Mutating a nanobody against a sugar transporter subunit

The target was the PTS sugar transporter subunit IIB from Naasia.

Target sequence: MARVLIVCVAGVSGTFLARRIRALDAELQPVVVPLDSVPEEAAHCDAVLVAPQLAERLDSVRILVGEAPVGLLPPTAFGADGASAAVAQARELLAAASYRGTPIPETKE

Starting nanobody, numbered sequentially along the chain: QVQLQESGGGLVQAGGSLRLSCAASGSISSDNGMGWYRQAPGKQREFVAISAPFIDKVAGSVKGRFTISRDNAKNTVYLQMNSLEPEDTAVYYCNVKRSGRSYWGQGTQVTVSA

Predicted starting complex, target first:
């Protein structure tokens, strides 16, 4: 199972999107977090999806996350049928990324 | 390449204080996050604090006791740890994050005796 952060603006709930994602793909574990929780929550995540309201903060999220893959959700992700697009994007990010789970890096590049 | 050097760890009694420092050298862009993680024996690494251009954040478990600060001219991040408890005993790792990359120090031991 893959842990996927959904980064939302405070006062905007991604809970419905997370529930719909889980219903569409049991291998995904979406977790809804605000931007200021990303440093704590990203330590153990496999991918990050950023809500469209945070598009201007995408580079900031990439910095806070480090190596996990990050994508921006389309504006339609929170619409009636947007969860399937979110699932497809999560799968794309996970397929493109190396397996993650190393708590302490052993070499420098 | 980025190299990280932690210092400031050691043995301290409960209620005491320590200040950790981490100096980064090598090719570092200005858009980065510098921070600290810790790992106690038999536990997963956990987030402690980060300083980034748009946010400073400490973990909820240490809020009010630990403070992060940063000297950009020296590429150095500091962790001021006050009111230390035995549960804070761990190896503390400096971490530098930038888009797509993460760099780790060797770690410095902090031991808090009752």

All structures and binding effects were computed, not measured.

The first trial, I50V+I55L+R98F, left the modelled interface about as strong as that of the parent, the starting design. In CDR2, Val50 and Leu55 kept the aliphatic contacts of the isoleucines, with target Pro39 and with target Asp36 and Leu64, respectively. Phe98 in CDR3 made no lasting contact where arginine had only grazed the target. The pose shifted, and binder Phe54 reached target Ile63, but binder Gln44 left target His44 and binder Gly100 lost its backbone hydrogen bond to target Gly66. The parent was retained.

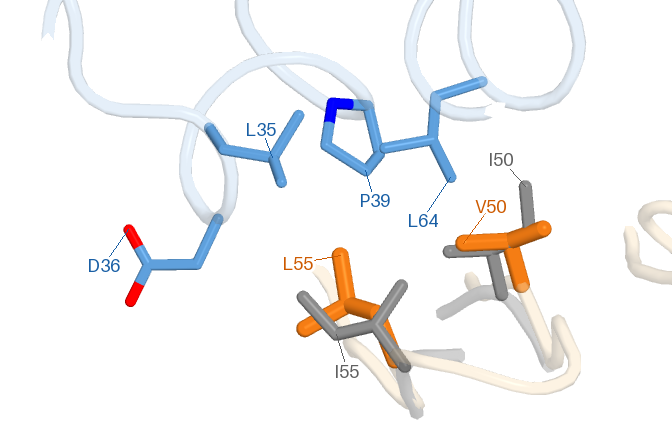
I55L and I50V near target Leu35, Asp36, Pro39 and Leu64, with old side chains gray, new ones orange and target residues blue. Each close-up shows one of several predicted models, with close polar atoms joined by dashes; only those that persist from model to model count as bonds in the text.

The K97F+S99D variant was predicted to bind far less strongly than the parent. In CDR3, Lys97 had lain against target Leu64 and Gly66, while Ser99 had brushed Arg62, Ile63 and Gly66. The variant could not be placed reliably, so its contacts were unknown. A rigid ring may have been a poor substitute for lysine's flexible, charged chain.

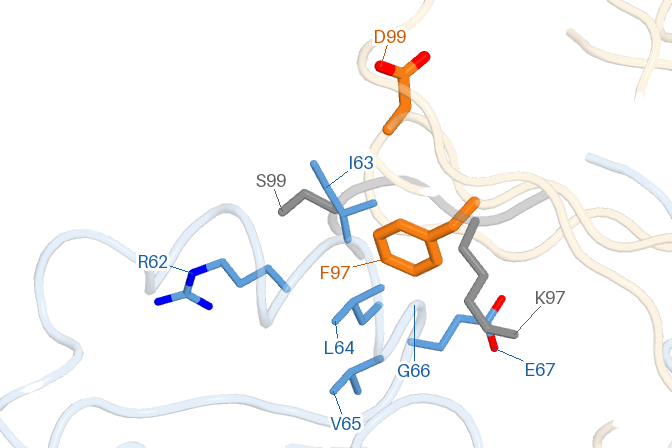
K97F and S99D laid onto the parent's pose, beside target residues Arg62 to Glu67.

I55R+R101H was likely a setback. Arg55 traded isoleucine's packing on target Asp36 and Leu64 for a salt bridge with Asp36. In CDR3, His101 formed a backbone hydrogen bond with target Gly66, which arginine had only skimmed, and the shifted pose brought binder Ile50 against target Leu64. The new polar bonds may not have repaid the loss of hydrophobic packing at position 55.

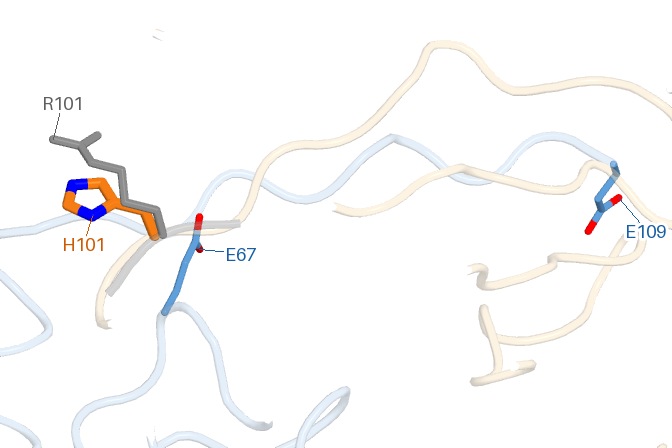
R101H with target Glu67 and Glu109.

R98Y+S99A had little net effect on the predicted interaction. Both CDR3 residues had been marginal to target Arg62, Ile63 and Gly66, and neither replacement made a steady contact. As in the first trial, the pose moved and binder Gln44 and Gly100 lost their contacts. The original side chains at 98 and 99 seemed to contribute little, and the parent stayed.

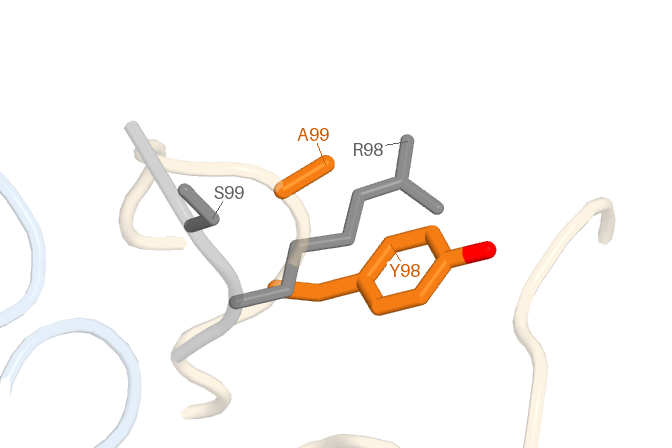
S99A and R98Y, with the parent laid onto the new pose and no target residue close enough to draw.

According to the model, F54W+S99N+G100S weakened the interface. Phe54 in CDR2 had rested on target Ser60 and Leu64, and the larger tryptophan also reached Ile63. Asn99 made no steady contact, and binder Ser100 had a backbone hydrogen bond with target Arg100 in place of glycine's bond to Gly66. Binder Gln44 and Trp104 gained hydrogen bonds to target His44 and Glu67. These additions may not have offset the lost pairing of backbones.

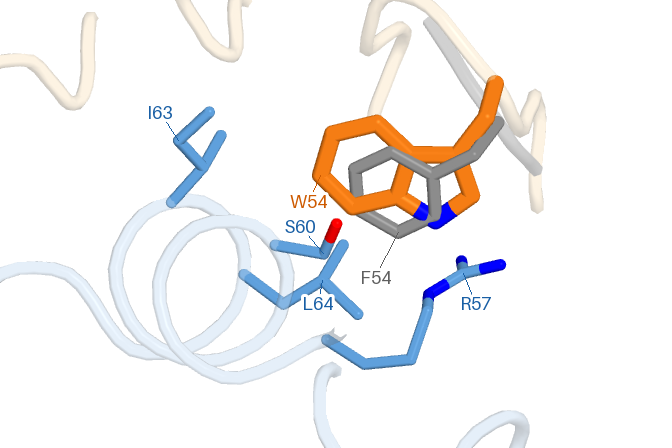
F54W with target Arg57, Ser60, Ile63 and Leu64.

Computed binding of the N32Q+A52P+S99I variant was weaker than the parent's. Asn32 in CDR1, Ala52 in CDR2 and Ser99 had all sat at the margin of the target surface around Ile63 and Leu64. No dependable pose emerged to explain the loss, although proline restricts the backbone and could have distorted CDR2.

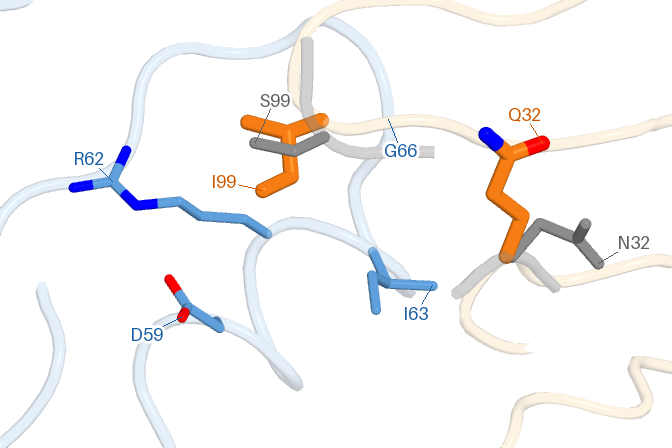
S99I and N32Q laid onto the parent's pose, near target Asp59, Arg62, Ile63 and Gly66.

D31Y+R101G was probably a step backward. Tyr31 in CDR1 only grazed target Ile63, as aspartate had. Gly101 gained a backbone hydrogen bond with target Gly66, and binder Lys97 reached target Ile63. These contacts did not account for the decline.

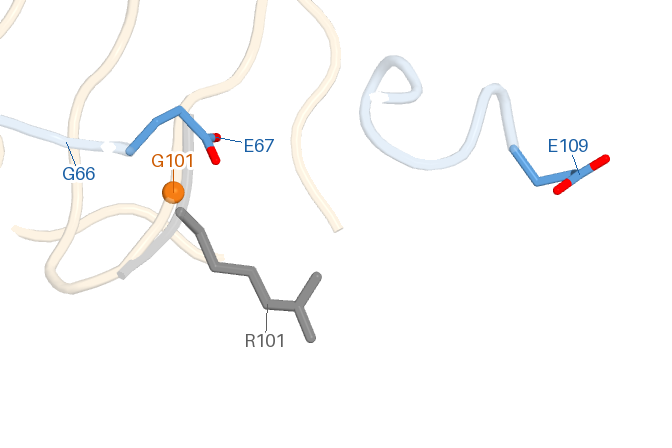
R101G with target Gly66, Glu67 and Glu109.

D31G+R101K left the predicted interaction essentially alone, and the parent was kept. Gly31 remained at the fringe of target Ile63. Lys101 preserved arginine's positive charge and its faint contact with target Gly66 and Glu67. The aspartate side chain at 31 thus appeared dispensable.

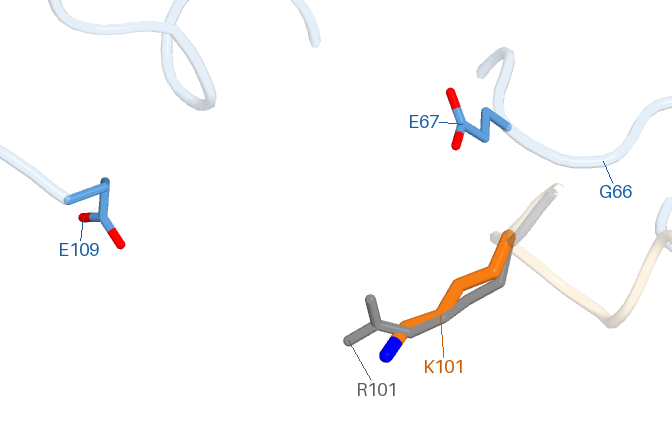
R101K with target Gly66, Glu67 and Glu109.

The model indicated that G33A+R101A strengthened the interface, and this variant became the parent. Ala33 in CDR1 stayed just within reach of target Ile63, and Ala101 of Gly66 and Glu67, so the contacts offered no explanation. Alanine allows less backbone freedom than glycine and might have steadied CDR1, but neither mutation was tested alone.

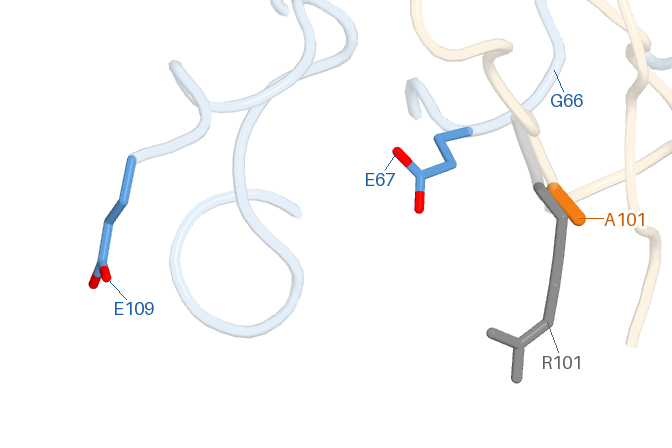
R101A with target Gly66, Glu67 and Glu109.

The D31R+F54S variant was expected to bind less strongly than this new parent. Arg31 remained peripheral to target Ile63. Ser54 gave up the ring's packing on target Ser60 and Leu64 and merely brushed Arg57 and Ser60, while binder Gln44 lost contact with target His44. A small polar side chain probably left the hydrophobic face of this target helix poorly covered.

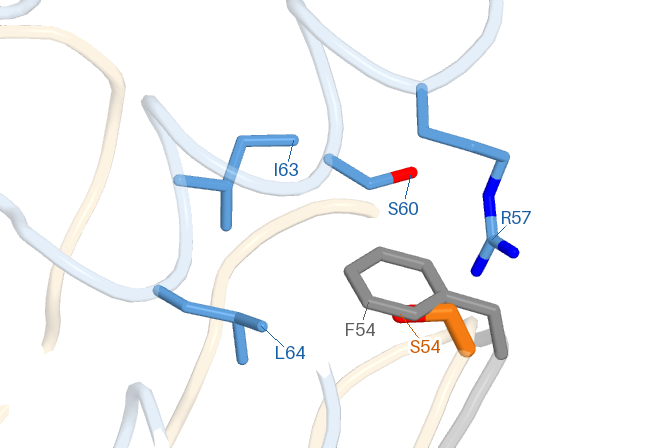
F54S with target Arg57, Ser60, Ile63 and Leu64.

A52E+F54M+A101L was likely a large setback, and no trustworthy pose was found. Glutamate put a charge where Ala52 had bordered target Leu64, methionine replaced the flat ring on Ser60 and Leu64, and leucine added bulk near Gly66 and Glu67. Any of these could have spoiled the fit.

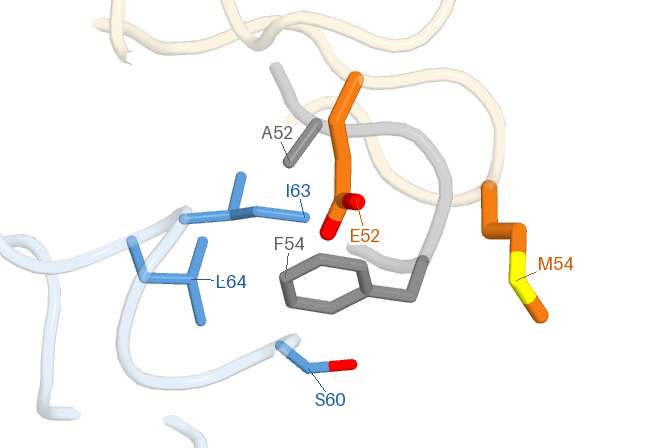
F54M and A52E with target Ser60, Ile63 and Leu64.

F54S+S102R greatly weakened the predicted interaction. Ser102 in CDR3 had lain against target Glu67, and arginine might seem a natural partner for that acid. The variant had no credible pose, however, and the effect of arginine could not be separated from the renewed loss of the Phe54 ring.

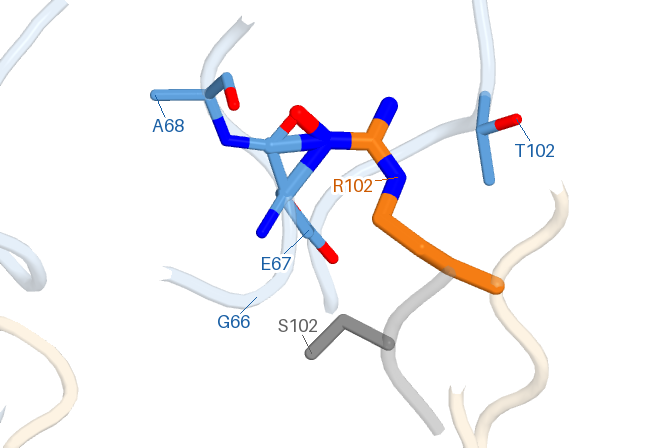
S102R with target Gly66, Glu67, Ala68 and Thr102.

In the model, N32A+F54Y+G100S weakened the interface severely and left the pose unresolved. Ala32 shortened a side chain at the edge of target Ile63, and Tyr54 added a hydroxyl to the ring that had covered Ser60 and Leu64. Ser100 replaced the glycine bonded to target Gly66. Both trials with this serine fared badly, consistent with the loop needing glycine's backbone freedom.

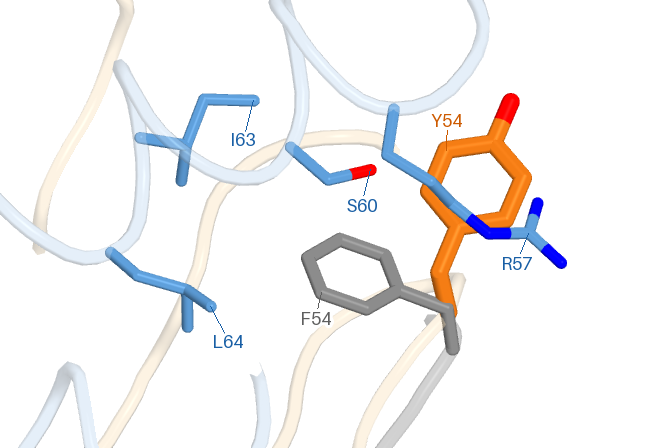
F54Y with target Arg57, Ser60, Ile63 and Leu64.

Predicted binding of the F54T+A101P variant fell far below the parent's, with no reliable pose. Threonine offered much less surface than phenylalanine to target Ser60 and Leu64. Proline removed a backbone NH and stiffened CDR3 beside target Gly66, where the loop relied on backbone hydrogen bonding. Either change could have been responsible.

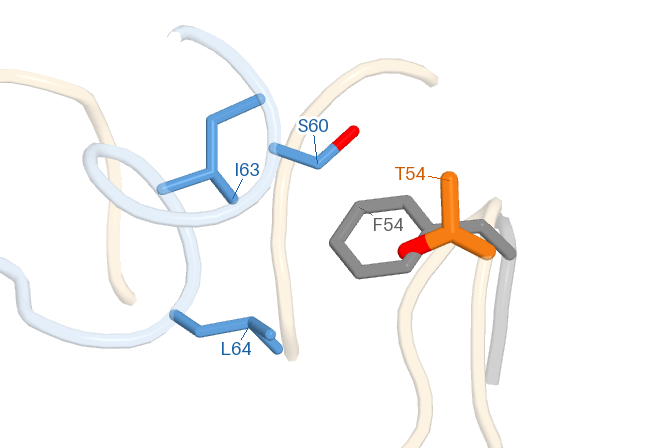
F54T with target Ser60, Ile63 and Leu64.

I50V+F54I+S102V was likely a change for the worse. Val50 still met target Pro39, Ile54 kept Ser60 and Leu64 and added Leu35, and Val102 extended serine's contact with Glu67 to Gly66. Binder Lys97 also gained a hydrogen bond to the backbone of target Leu64. The contacts did not explain the loss, though a branched side chain may have fitted the helix less well than a flat ring.

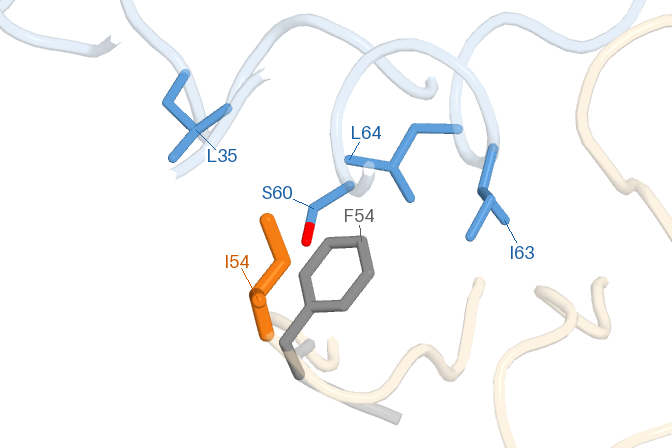
F54I with target Leu35, Ser60, Ile63 and Leu64.

I55L+S99P+S102D strengthened the predicted interaction and was carried forward. Leu55 kept target Asp36 and Leu64 and also reached Pro39. Pro99 settled against target Arg62 and Ile63, which serine had only skimmed, perhaps also stiffening CDR3 in a useful shape. Asp102 stayed against target Glu67 and hydrogen-bonded to its backbone, despite bringing like charges together. Binder Lys97 lost a contact with target Val65. No mutation could take sole credit, and I55L had earlier been part of a neutral combination.

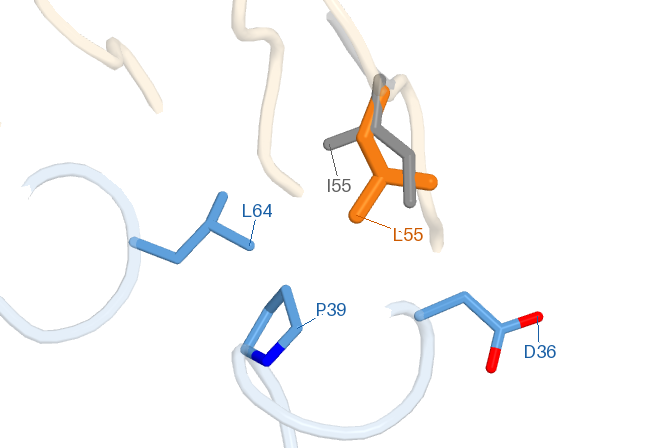
I55L with target Asp36, Pro39 and Leu64.

Modelling showed K97S+P99Y weakening the interface sharply, and the variant could not be positioned with confidence. Serine removed most of the long side chain that had rested on target Gly66. Tyrosine replaced the compact proline ring against target Arg62 and Ile63, so both lost packing and an altered CDR3 shape were plausible causes.

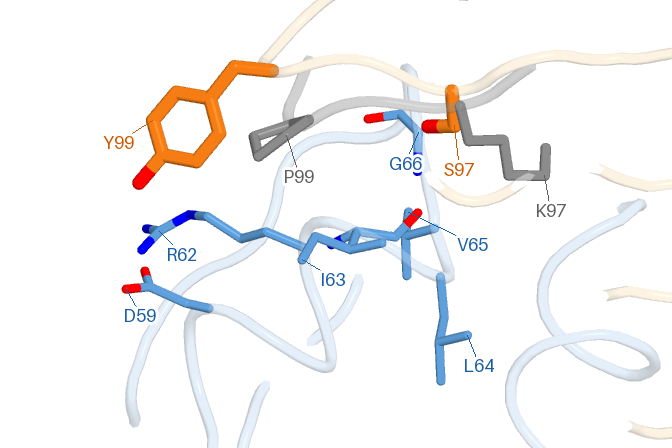
K97S and P99Y laid onto the parent's pose, near target Asp59 and Arg62 to Gly66.

The D31K+D56E variant was predicted to bind more strongly and became the parent. Lys31 still only grazed target Ile63, and Glu56 in CDR2, like aspartate, made no steady contact. The gains appeared elsewhere: binder Tyr37 hydrogen-bonded to the backbone of target Pro39, and binder Lys57 formed a salt bridge with target Glu40, although Pro99 lost target Arg62. The benefit was probably indirect, and since arginine at 31 had been part of a weaker variant, positive charge there was no sure explanation.

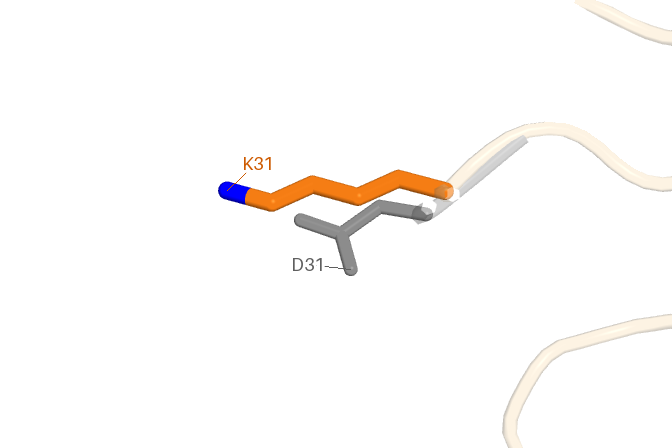
D31K, with no target residue close enough to draw.

F54Y+K97M was likely a major setback and gave no dependable pose. Phe54 by then lay against target Leu35, Ser60, Ile63 and Leu64, a largely nonpolar patch where a hydroxyl could be costly to bury. Methionine kept much of the reach of Lys97, which had lain on target Leu64 and Gly66, but lacked its charge. Their separate effects remained unknown.

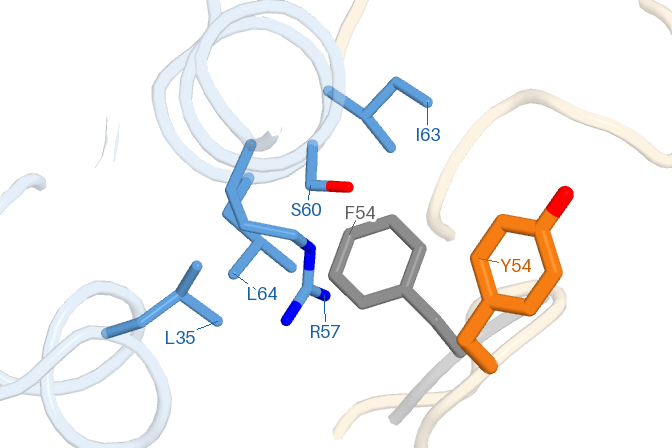
F54Y laid onto the parent's pose, with target Leu35, Arg57, Ser60, Ile63 and Leu64.

The best design was therefore D31K+G33A+I55L+D56E+S99P+R101A+S102D, which had a confidently modelled interface and was predicted to bind far better than the starting nanobody.

Final sequence: QVQLQESGGGLVQAGGSLRLSCAASGSISSKNAMGWYRQAPGKQREFVAISAPFLEKVAGSVKGRFTISRDNAKNTVYLQMNSLEPEDTAVYYCNVKRPGADYWGQGTQVTVSA

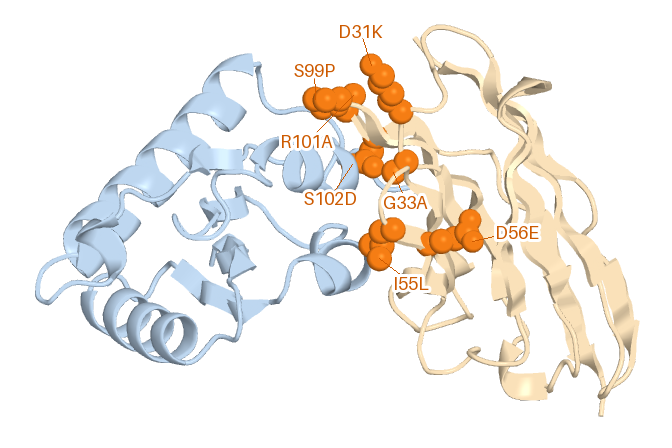
The final complex, with the target pale blue, the binder pale orange and side chains that differ from the start shown as orange spheres.

The predictions favored hydrophobic cover for the target's helices. Binder Phe54 lay on Leu35, Ser60, Ile63 and Leu64, Leu55 on Asp36, Pro39 and Leu64, and Ala33 on Ile63, while Ile50 and framework Phe47 met Pro39. Polar contacts surrounded this core: binder Lys57 bonded to target Glu40 and the Asp36 backbone, Tyr37 to the Pro39 backbone, and the Arg45 backbone to His44.

At the target's Gly66 and Glu67 loop, the predictions favored small binder residues and backbone hydrogen bonds. Gly100 and Ala101 paired with Gly66, and Asp102 bonded to the Glu67 backbone. Alongside them, the long, charged Lys97 lay over target Leu64 and Gly66, and Pro99 offered a compact ring near Ile63.

The changes to avoid were replacements of binder Phe54, Lys97 or Gly100, which fared worse every time, although always in company with other mutations. The predictions also leaned against trading aliphatic packing at position 55 for a salt bridge, and against leucine or proline at 101.